# Designing a minibinder against a bacterial NAD-dependent epimerase/dehydratase

The target is a bacterial NAD-dependent epimerase/dehydratase.

Target sequence: MQTLLITGATGYLGSHLVRTLLAAGHRVAILKRATSNFSRLDDCMPRLAVFNIEDGLDLPFKSLGHINAVIHAATCYGRNGEKASEVFAANTVFPLQLLETAAFFNADSFFNTDTILYKYLNAYSLSKHHFVEWGKSFADTGKISFVNIKLEHMYGAGDDSSKFATYVIRACLNNIDELKLTLGEQQRDFIHIDDAASAYQYLLENADKIGQGFSEFDVGSGQAVSIHDFVNTVHRLTASQTKLDFGAYPYREHELMHSEANLSGLLELGWRRRYDLETGLKQVIELERK

Starting binder: RSRSRFSEFFFENAENMSLEDLEELINNGDYQDLMDFLDAVGAKSPESLYEFLAKRFKDLSEEEIRELYDRFLDKLYSVYDSF

Here is the predicted structure of the unmutated complex.
């Protein structure tokens, strides 16, 4: 049993992490903004220690005794008109403050959720890369172990429509008239949310095998598919009447054209994915119909 | 099945869209709302979107037009962002 502190727990990834780690028998605390929408975790409330950022970052560490790991999954995507400095504050400054606090209270490890997007794509990507450099610095100077997780594209039931996979699934299920897309040649690694959550569990439970210092793991399915093939698979599995208009708009500059997780580290720990894309999408589509 | 408060708005008002309307779309529209706007105004590329914005909002500076252009495209493409 480990004692875990999770940021971003009210979000899609974070709520699945909470459920997975509680089911594994761990003690789970969450650190959130007072204003966070807690609806994804309503049924878990009695099983959680809940802390608000506004009450001080040291409070969880003072209240819970030894914390084995901080799992940082909170993020600002910068999709709501935020300035670059606001994205930087959320994605670099805040987690650095948390990292400092975790190191001061001798937490064993800090698990960072990182992006696979290009550093200079946008303020989001740049700010995520900035924090990783601080994580490396803390780990290299022996202040705390830092495990960087480069997370591929998650898909699953109940995610937000701002995410590509969810948008496409719901568009197809609703038989919208037309779905306008790029050519879809990007090769992307899609990982089922339950597989992403189980990968975090394996990394947390095998922290002694990972060792101290800085470590980095890819988390994904290990099998890239084109966006074109992803969309066509969803369309087929939903039996959708939606017209698919590939090539309706060009790629953005610096678009991520290829990403595929190197799973060698996870496979050595004994982790195996549960879903391939076909079976994963079937499960998600069934749940989204309900 | 095509539905959104933005879709109806764009069909009837694209040529008369105010700056405030565009900012509302950028801040609160989803992927298809933005794509429907591009279709309604005939902007089939980033270059043609820029040209549309420059023609529609003549009182804005080139820098202000570039800012609207960048914000629109950033919002549009953000759907493809992973974690």
């Amino acid at each position: 049993m480990q004692t875990l502190l999770i940021t971003g727990a009210t979000g899609y990834l974070g709520s699945h992490l909470v459920r997975t780690l509680l089911a594994a028998g761990h003690r789970v605390a969450i650190l959130k903004r007072a204003t966070s929408n807690f609806s994804r975790l309503d049924d878990c409330m009695p099983r959680l220690a809940v802390f608000n950022i506004e009450d001080g970052l040291d409070l969880p560490f003072k209240s819970l005794g030894h914390i084995n790991a901080v799992i940082h999954a909170a993020t600002c995507y910068g999709r709501n008109g935020e300035k670059a400095s606001e994205v930087f504050a959320a994605n670099t400054v805040f987690p650095l403050q948390l990292l400092e606090t975790a190191a001061f209270f001798n937490a064993d490890s800090f698990f960072n959720t990182d992006t696979i997007l290009y550093k200079y794509l946008n303020a989001y990507s740049l700010s995520k890369h900035h924090f990783v450099e601080w994580g490396k610095s803390f780990a290299d100077t022996g202040k705390i172990s830092f495990v960087n997780i480069k997370l591929e594209h998650m898909y699953g039931a109940g995610d937000d429509s701002s995410k590509f996979a969810t948008y496409v699934i719901r568009a197809c299920l609703n038989n919208i008239d037309e779905l306008k897309l790029t050519l879809g040649e990007q090769q992307r690694d899609f990982i089922h949310i339950d597989d992403a959550a189980s990968a975090y569990q394996y990394l947390l439970e095998n922290a002694d095998k990972i060792g101290q210092g800085f470590s980095e793991f890819d988390v994904g399915s290990g099998q890239a598919v084109s966006i074109h093939d992803f969309v066509n698979t969803v369309h087929r599995l939903t039996a959708s009447q939606t017209k698919l208009d590939f090539g309706a708009y060009p790629y953005r500059e610096h678009e991520l054209m290829h990403s595929e997780a190197n799973l060698s580290g996870l496979l050595e720990l004994g982790w195996r994915r549960r879903y391939d894309l076909e079976t994963g999408l079937k499960q998600v589509i069934e749940l989204e119909r309900k | 099945r095509s539905r959104s408060r933005f879709s109806e708005f764009f069909f009837e008002n694209a040529e008369n869209m105010s700056l405030e309307d565009l900012e509302e779309l950028i801040n609160n529209g989803d992927y298809q709302d933005l794509m429907d706007f591009l279709d309604a105004v005939g902007a089939k590329s980033p270059e043609s979107l820029y040209e549309f914005l420059a023609k529609r909002f003549k009182d804005l500076s080139e820098e202000e037009i570039r800012e609207l252009y960048d914000r629109f495209l950033d919002k549009l493409y953000s759907v493809y962002d992973s974690f």

All structures here are computed, and the effects on binding are predicted from them rather than measured.

## Y77→W

The starting binder is our template until a better mutant replaces it. Its Y77 lies against target Y249, Y251 and R252, and hydrogen-bonds to R252 and the P250 backbone. Is Y77→W likely to strengthen binding?

Result: No, it is predicted to weaken it. Tryptophan packs along target Y249 to R252 but loses both hydrogen bonds, which the larger ring apparently cannot make up for.

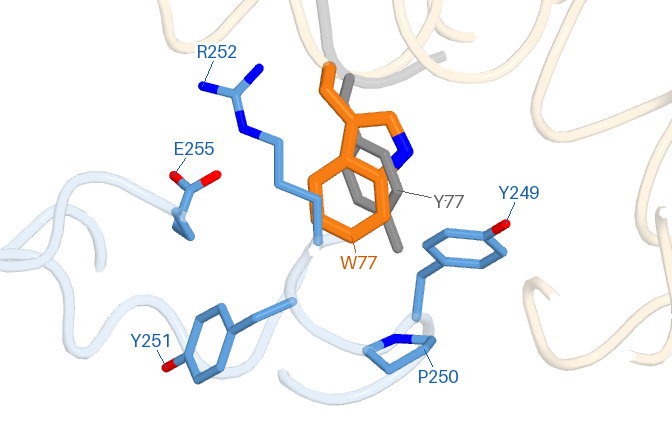
Y77→W beside target Y249, P250, Y251 and R252, with the old side chain gray, the new one orange and target residues blue. In every panel, a dashed line is a polar contact in that particular model; the discussion ignores those that don't recur across predictions.

## A43→I, Y77→F, S82→K

Binder A43 grazes target Y249, binder Y77 bonds to the target's P250 backbone, and binder S82 touches target H153. Is this mutant a stronger or weaker binder than the template?

Result: Much weaker, by prediction, with no reliable bound structure. Phenylalanine lacks the hydroxyl that reaches P250, which may contribute, though either companion change could matter too.

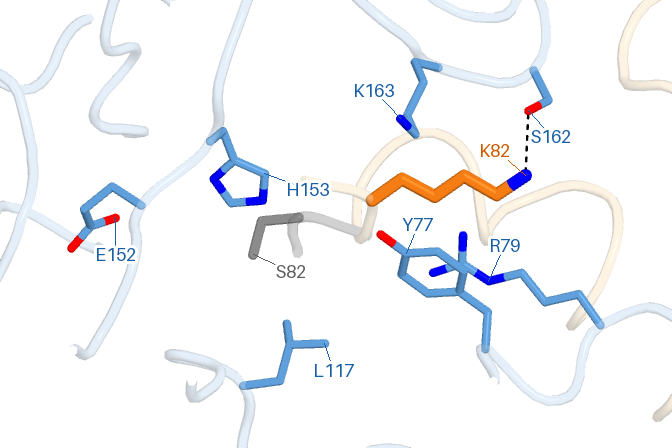
S82→K with target R79, H153 and K163.

## Q32→K, M35→Q, S78→R

Binder Q32 meets target Y167, M35 rests on target K180 and Y249, and S78 contacts target R79. How do these changes look for binding?

Result: Very poor; predicted binding deteriorates sharply, and the binder's placement is uncertain. Arginine beside target R79 may be repelled, and polar glutamine may pack less well than methionine.

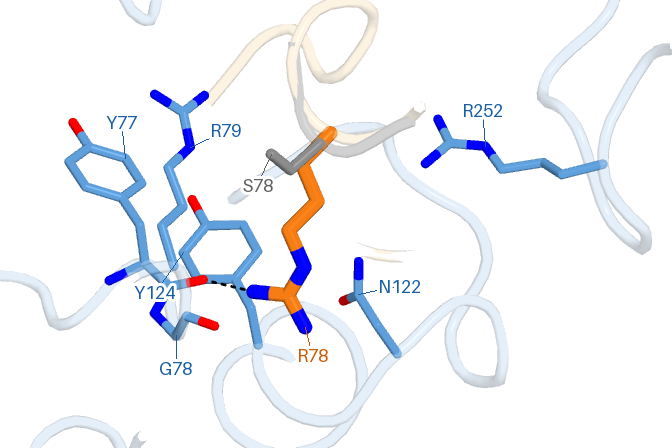
S78→R with target Y77, R79 and R252.

## D30→E, Q32→R, A43→G, Y77→I

Binder D30 brushes target Y167, and Q32 leans on it. Binder A43 skims target Y249, while binder Y77 covers target Y249, Y251 and R252. Is this mutant worth pursuing for binding?

Result: No, it is expected to bind far worse, and no dependable complex emerges. Losing the tyrosine's ring and hydroxyl is a plausible cause, although that change is not isolated.

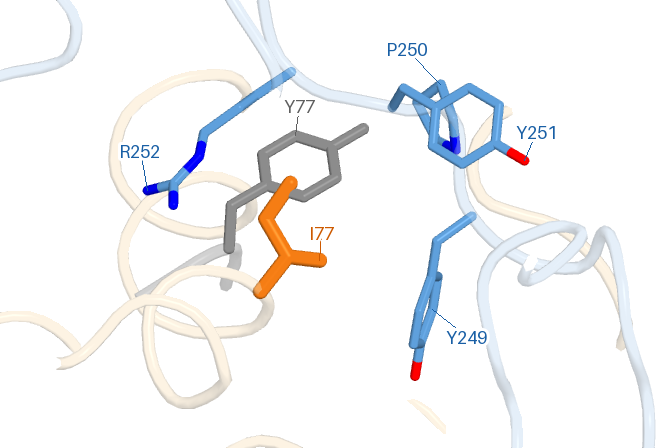
Y77→I with target Y249, P250, Y251 and R252.

## R1→T, D81→W, S82→Y

Binder R1 only just reaches target N174. In the binder's tail, D81 touches target L117 and forms a salt bridge with target R252, and S82 meets target H153. Are these changes likely to strengthen binding?

Result: No, they are predicted to weaken it. W81 rests against target L121, N122 and R252, Y82 adds contact with target Y77, and T1 stays marginal. The salt bridge may be worth more than the added aromatic packing.

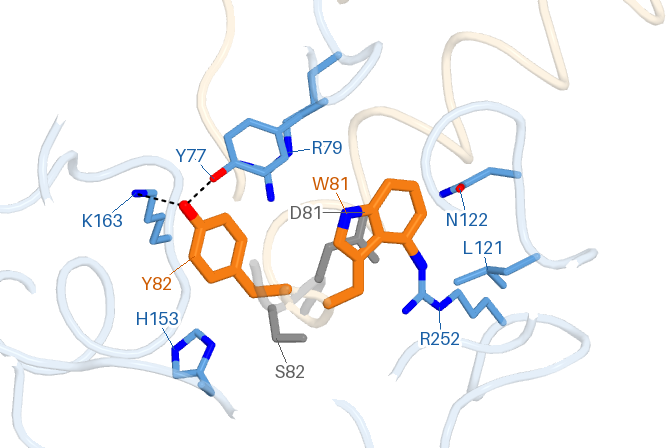
S82→Y and D81→W with target Y77, L121, N122, H153 and R252.

## V79→I

Binder V79 sits against target K163 and F164, with a backbone hydrogen bond to F164. Is the V79→I mutant a stronger or weaker binder than the template?

Result: Stronger, by prediction, and it becomes the template. Isoleucine gives up K163 and the hydrogen bond but spans target F164 and Y167, so its extra carbon probably fills this aromatic patch better. Next door, binder Y80 gains a hydrogen bond to the target's T182 backbone.

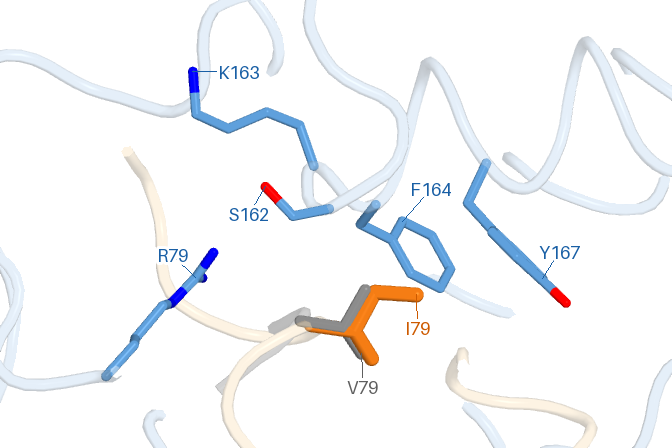
V79→I with target K163, F164 and Y167.

## R1→S, Y31→F, Y80→V, D81→P

Binder R1 grazes target D177, and Y31 bonds to the target's K180 backbone. Binder Y80 engages target F164, T182 and R188, while D81 pairs with target R252. How does this mutant look for binding?

Result: Very poor; computed binding falls steeply. The binder docks differently, with V80 against target Y249 and P81 against target F164 and Y167. Removing several polar anchors together may undo the original arrangement.

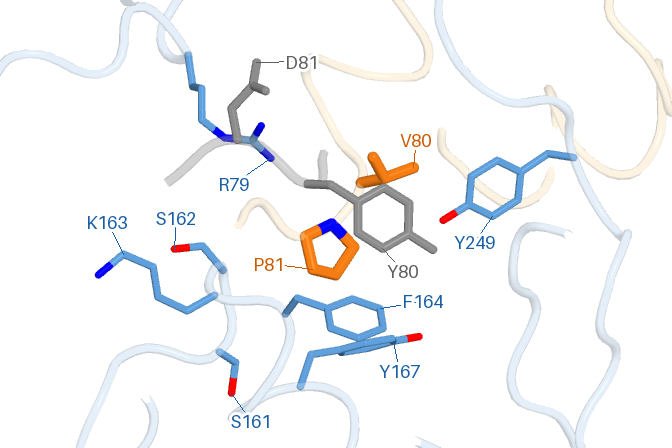
Y80→V and D81→P with target R79, F164, Y167 and Y249, the old binder overlaid on the new pose.

## L38→Q, A43→V, S45→P, Y80→E

Binder L38, A43 and S45 gather around target Y249, through packing, a glancing touch and a backbone hydrogen bond respectively. Binder Y80 lies on target F164 and T182. Is this mutant worth pursuing?

Result: No, it is predicted to bind far worse and has no convincing placement. Glutamine and glutamate probably suit these aromatic neighbors poorly, and proline may disturb the backbone bond.

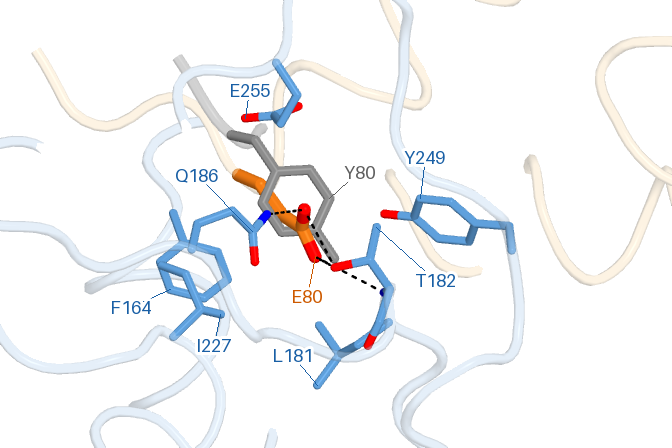
Y80→E with target F164, L181 and T182.

## Q32→K, L38→I, L76→I

In this template, binder Q32 touches target L179 and K180 and hydrogen-bonds to target Y167 and the K180 backbone. Binder L38 and L76 press on target Y249. Are these changes likely to strengthen binding?

Result: No, modelled binding weakens. I38 still reaches Y249, but K32 and I76 make no lasting contact, and binder S45 loses its bond to Y249. Lysine may be unwelcome near target K180, and isoleucine's branching may fit position 76 badly.

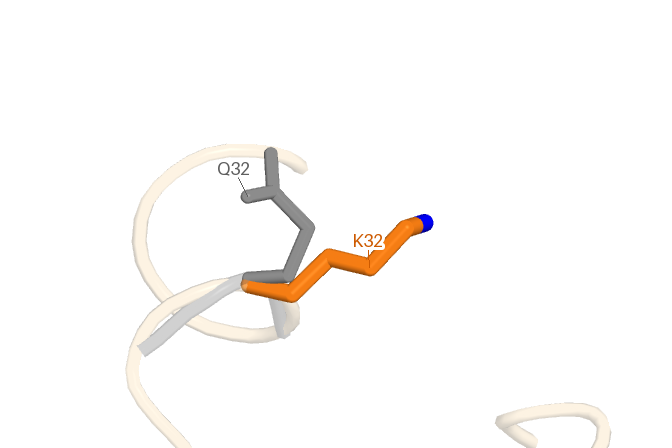
Q32→K, with the old binder overlaid on the new pose and no target residue near enough to draw.

## D36→Y, S45→Q, P46→Y, I79→G

Binder D36 forms a salt bridge with target K180, S45 and P46 contact target Y249, and I79 spans target F164 and Y167. Is this mutant stronger or weaker than the template?

Result: Far weaker, as computed, without a trustworthy structure. Tyrosine cannot replace the charge at 36, and glycine removes the hydrophobic side chain at 79 and tends to loosen helices. Either could contribute.

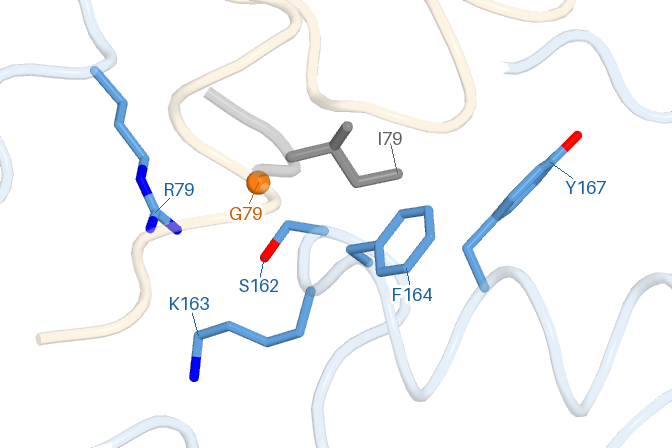
I79→G with target K163, F164 and Y167.

## R1→M, Q32→N, S82→D, F83→Q

Binder R1 brushes target D177, and Q32 contacts target Y167, L179 and K180. Binder S82 touches target I116 and H153, and F83 lies among target Y77, R79, Y124 and K163. How do these changes look for binding?

Result: Promising: predicted binding improves, and all four enter the template. M1 settles against target D177, while N32 keeps only the backbone bond to target Y167. D82 hydrogen-bonds to target T115 and the I116 backbone, Q83 contacts target Y77 and R79, and binder D81 gains a salt bridge with R79. A more polar tail may suit this region, but no single change can take the credit.

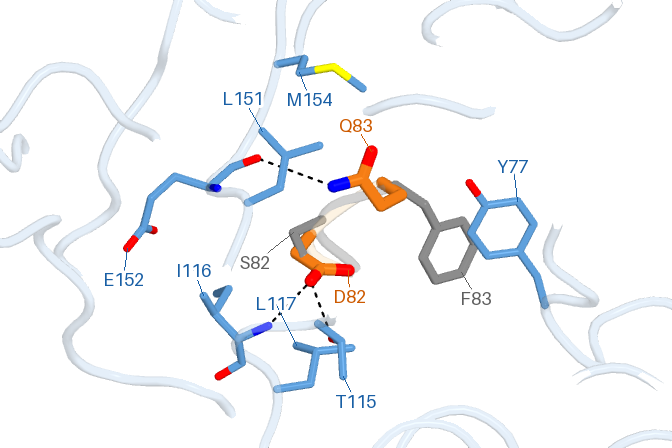
S82→D and F83→Q with target Y77, T115, I116 and L117.

## N32→D, I79→Q, Y80→R

Binder N32 bonds through its backbone to target Y167. Binder I79 and Y80 share target F164, and Y80 also hydrogen-bonds to target T182, R188 and R252. Is this mutant worth pursuing for binding?

Result: No, it is expected to bind much worse, and its position is unresolved. The F164 patch probably needs hydrophobic partners, and arginine may also be repelled by target R188.

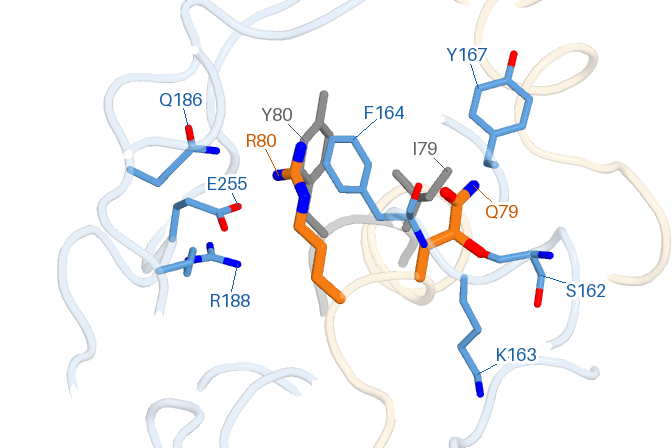
Y80→R and I79→Q with target F164, Y167 and R188.

## D36→Q, L49→A, S78→E, D82→S

Binder D36 pairs with target K180, L49 skims target Y249, S78 touches target R79, and D82 bonds to target T115 and I116. Are these changes likely to strengthen binding?

Result: No, they are predicted to weaken it greatly. With no reliable complex, contacts cannot tell us why. Losing the charge at 36 is one candidate, and trimming L49 might unsettle the binder's own fold.

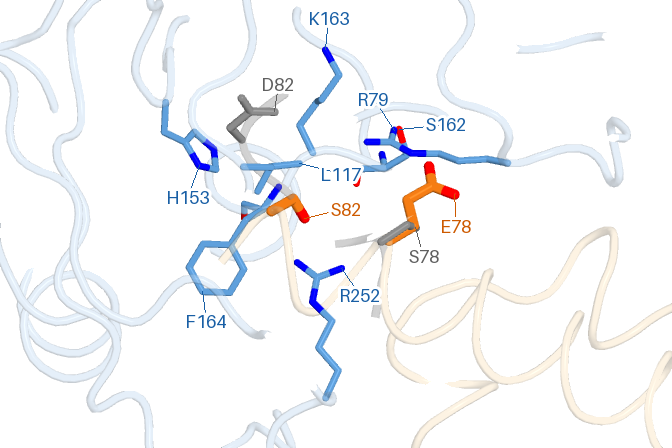
D82→S and S78→E with target R79, L117 and H153, the mutant overlaid on the template's pose.

## Y31→F

Binder Y31 rests on target Y167 and L181 and hydrogen-bonds to the target's K180 backbone. Is the Y31→F mutant a stronger or weaker binder than the template?

Result: Weaker, by prediction. Phenylalanine keeps Y167 but loses the hydrogen bond and the L181 contact. Since only the hydroxyl is removed, that group probably helps hold the ring against the target's strand.

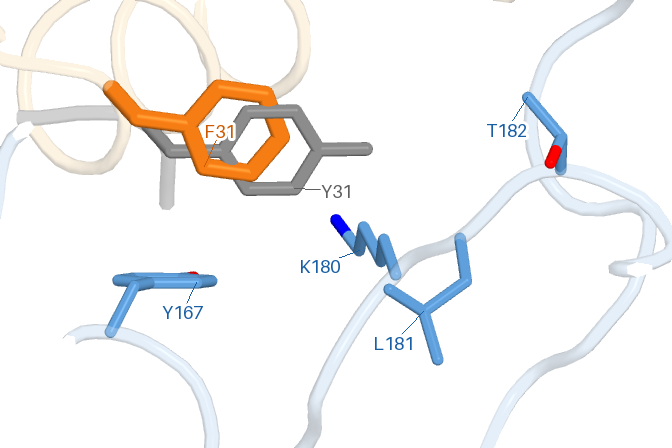
Y31→F with target Y167, K180 and L181.

## D21→E

Binder D21, on the second helix, has no consistent contact with the target. How does D21→E look for binding?

Result: Unremarkable, with predicted binding about unchanged, so the template keeps D21. Glutamate finds no steady partner either, and preserving a charge outside the interface presumably alters little.

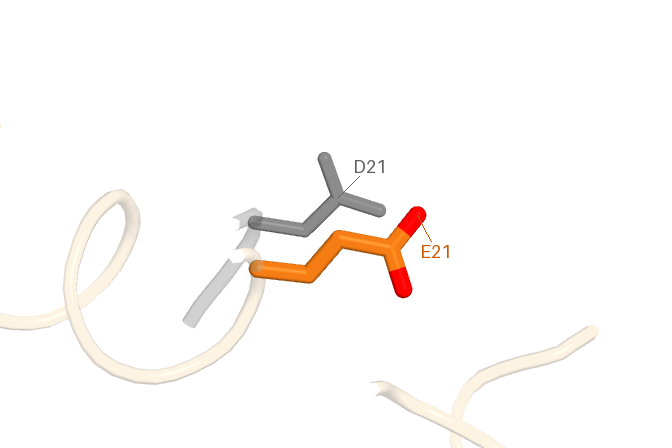
D21→E, with no target residue near enough to draw.

## M17→I, S45→T, I79→F

Binder M17 has no regular target partner, S45 bonds through its backbone to target Y249, and I79 lies on target F164 and Y167. Is this mutant worth pursuing for binding?

Result: Yes, it is predicted to bind better and becomes the template. I17 stays out of the interface, T45 keeps the backbone bond, and F79 packs against the same aromatic residues. A ring among rings is an appealing explanation, though the other changes may contribute.

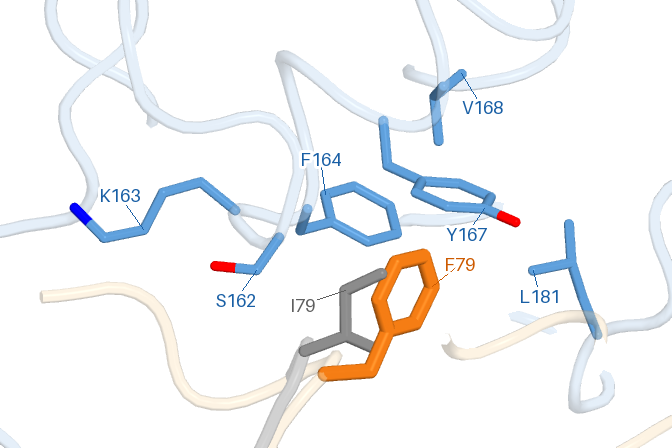
I79→F with target F164, Y167, V168 and L181.

## Y31→V, D36→E, D39→W, Y77→D

Binder Y31 lies along target L179 to L181, D36 pairs with target K180, and D39 grazes that lysine. Binder Y77 covers target Y249, Y251 and R252 and bonds to the P250 backbone. Are these changes likely to strengthen binding?

Result: No, computed binding is far weaker, with no credible docking. Both tyrosines lose their rings and hydroxyls, which probably strips support from separate parts of the interface.

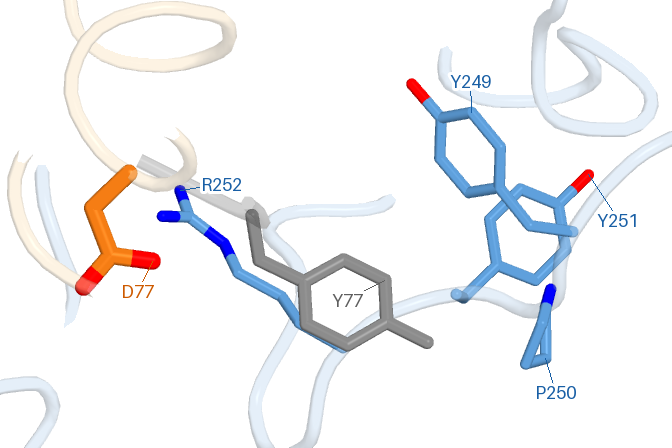
Y77→D with target Y249, P250, Y251 and R252.

## What this target wants from a binder

The best design carries R1→M, M17→I, Q32→N, S45→T, V79→F (by way of isoleucine), S82→D and F83→Q. It is predicted to bind far better than the starting binder, with a confidently modelled interface.

Final binder: MSRSRFSEFFFENAENISLEDLEELINNGDYNDLMDFLDAVGAKTPESLYEFLAKRFKDLSEEEIRELYDRFLDKLYSFYDDQ

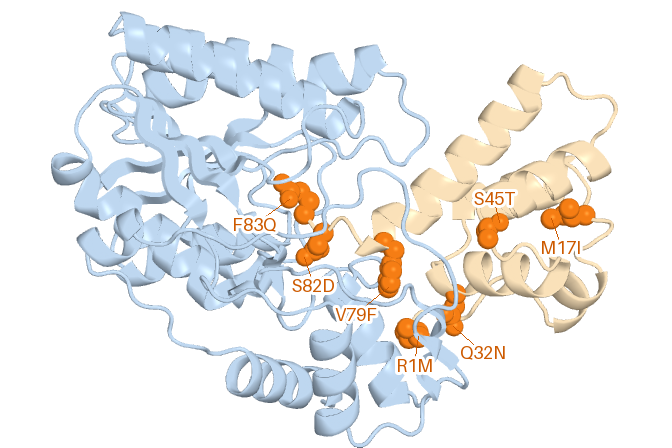
The final complex, with the target pale blue, the binder pale orange and side chains that differ from the start as orange spheres.

The predictions favor a large hydrophobic side chain at binder position 79, against target F164 and Y167. They also favor tyrosines at binder positions 31, 77 and 80, whose rings pack while their hydroxyls reach the target backbone at K180, P250 and T182 respectively. Single changes support this at 31 and 77; the evidence at 80 comes only from combinations.

The favored designs surround target Y249 with nonpolar binder residues M35, L38, P46 and L76. They meet positive charges with acids, setting binder D36 against target K180 and binder D81 against target R79 and R252. A polar ending of D82 and Q83 accompanies a predicted gain, although its contacts shift between models.

The predictions discourage replacing those tyrosines, removing the salt bridges, putting glycine or glutamine at binder position 79, and adding positive charge at 32, 78, 80 or 82. Most of these warnings come from mutants with several changes, so the blame on any one position remains an inference.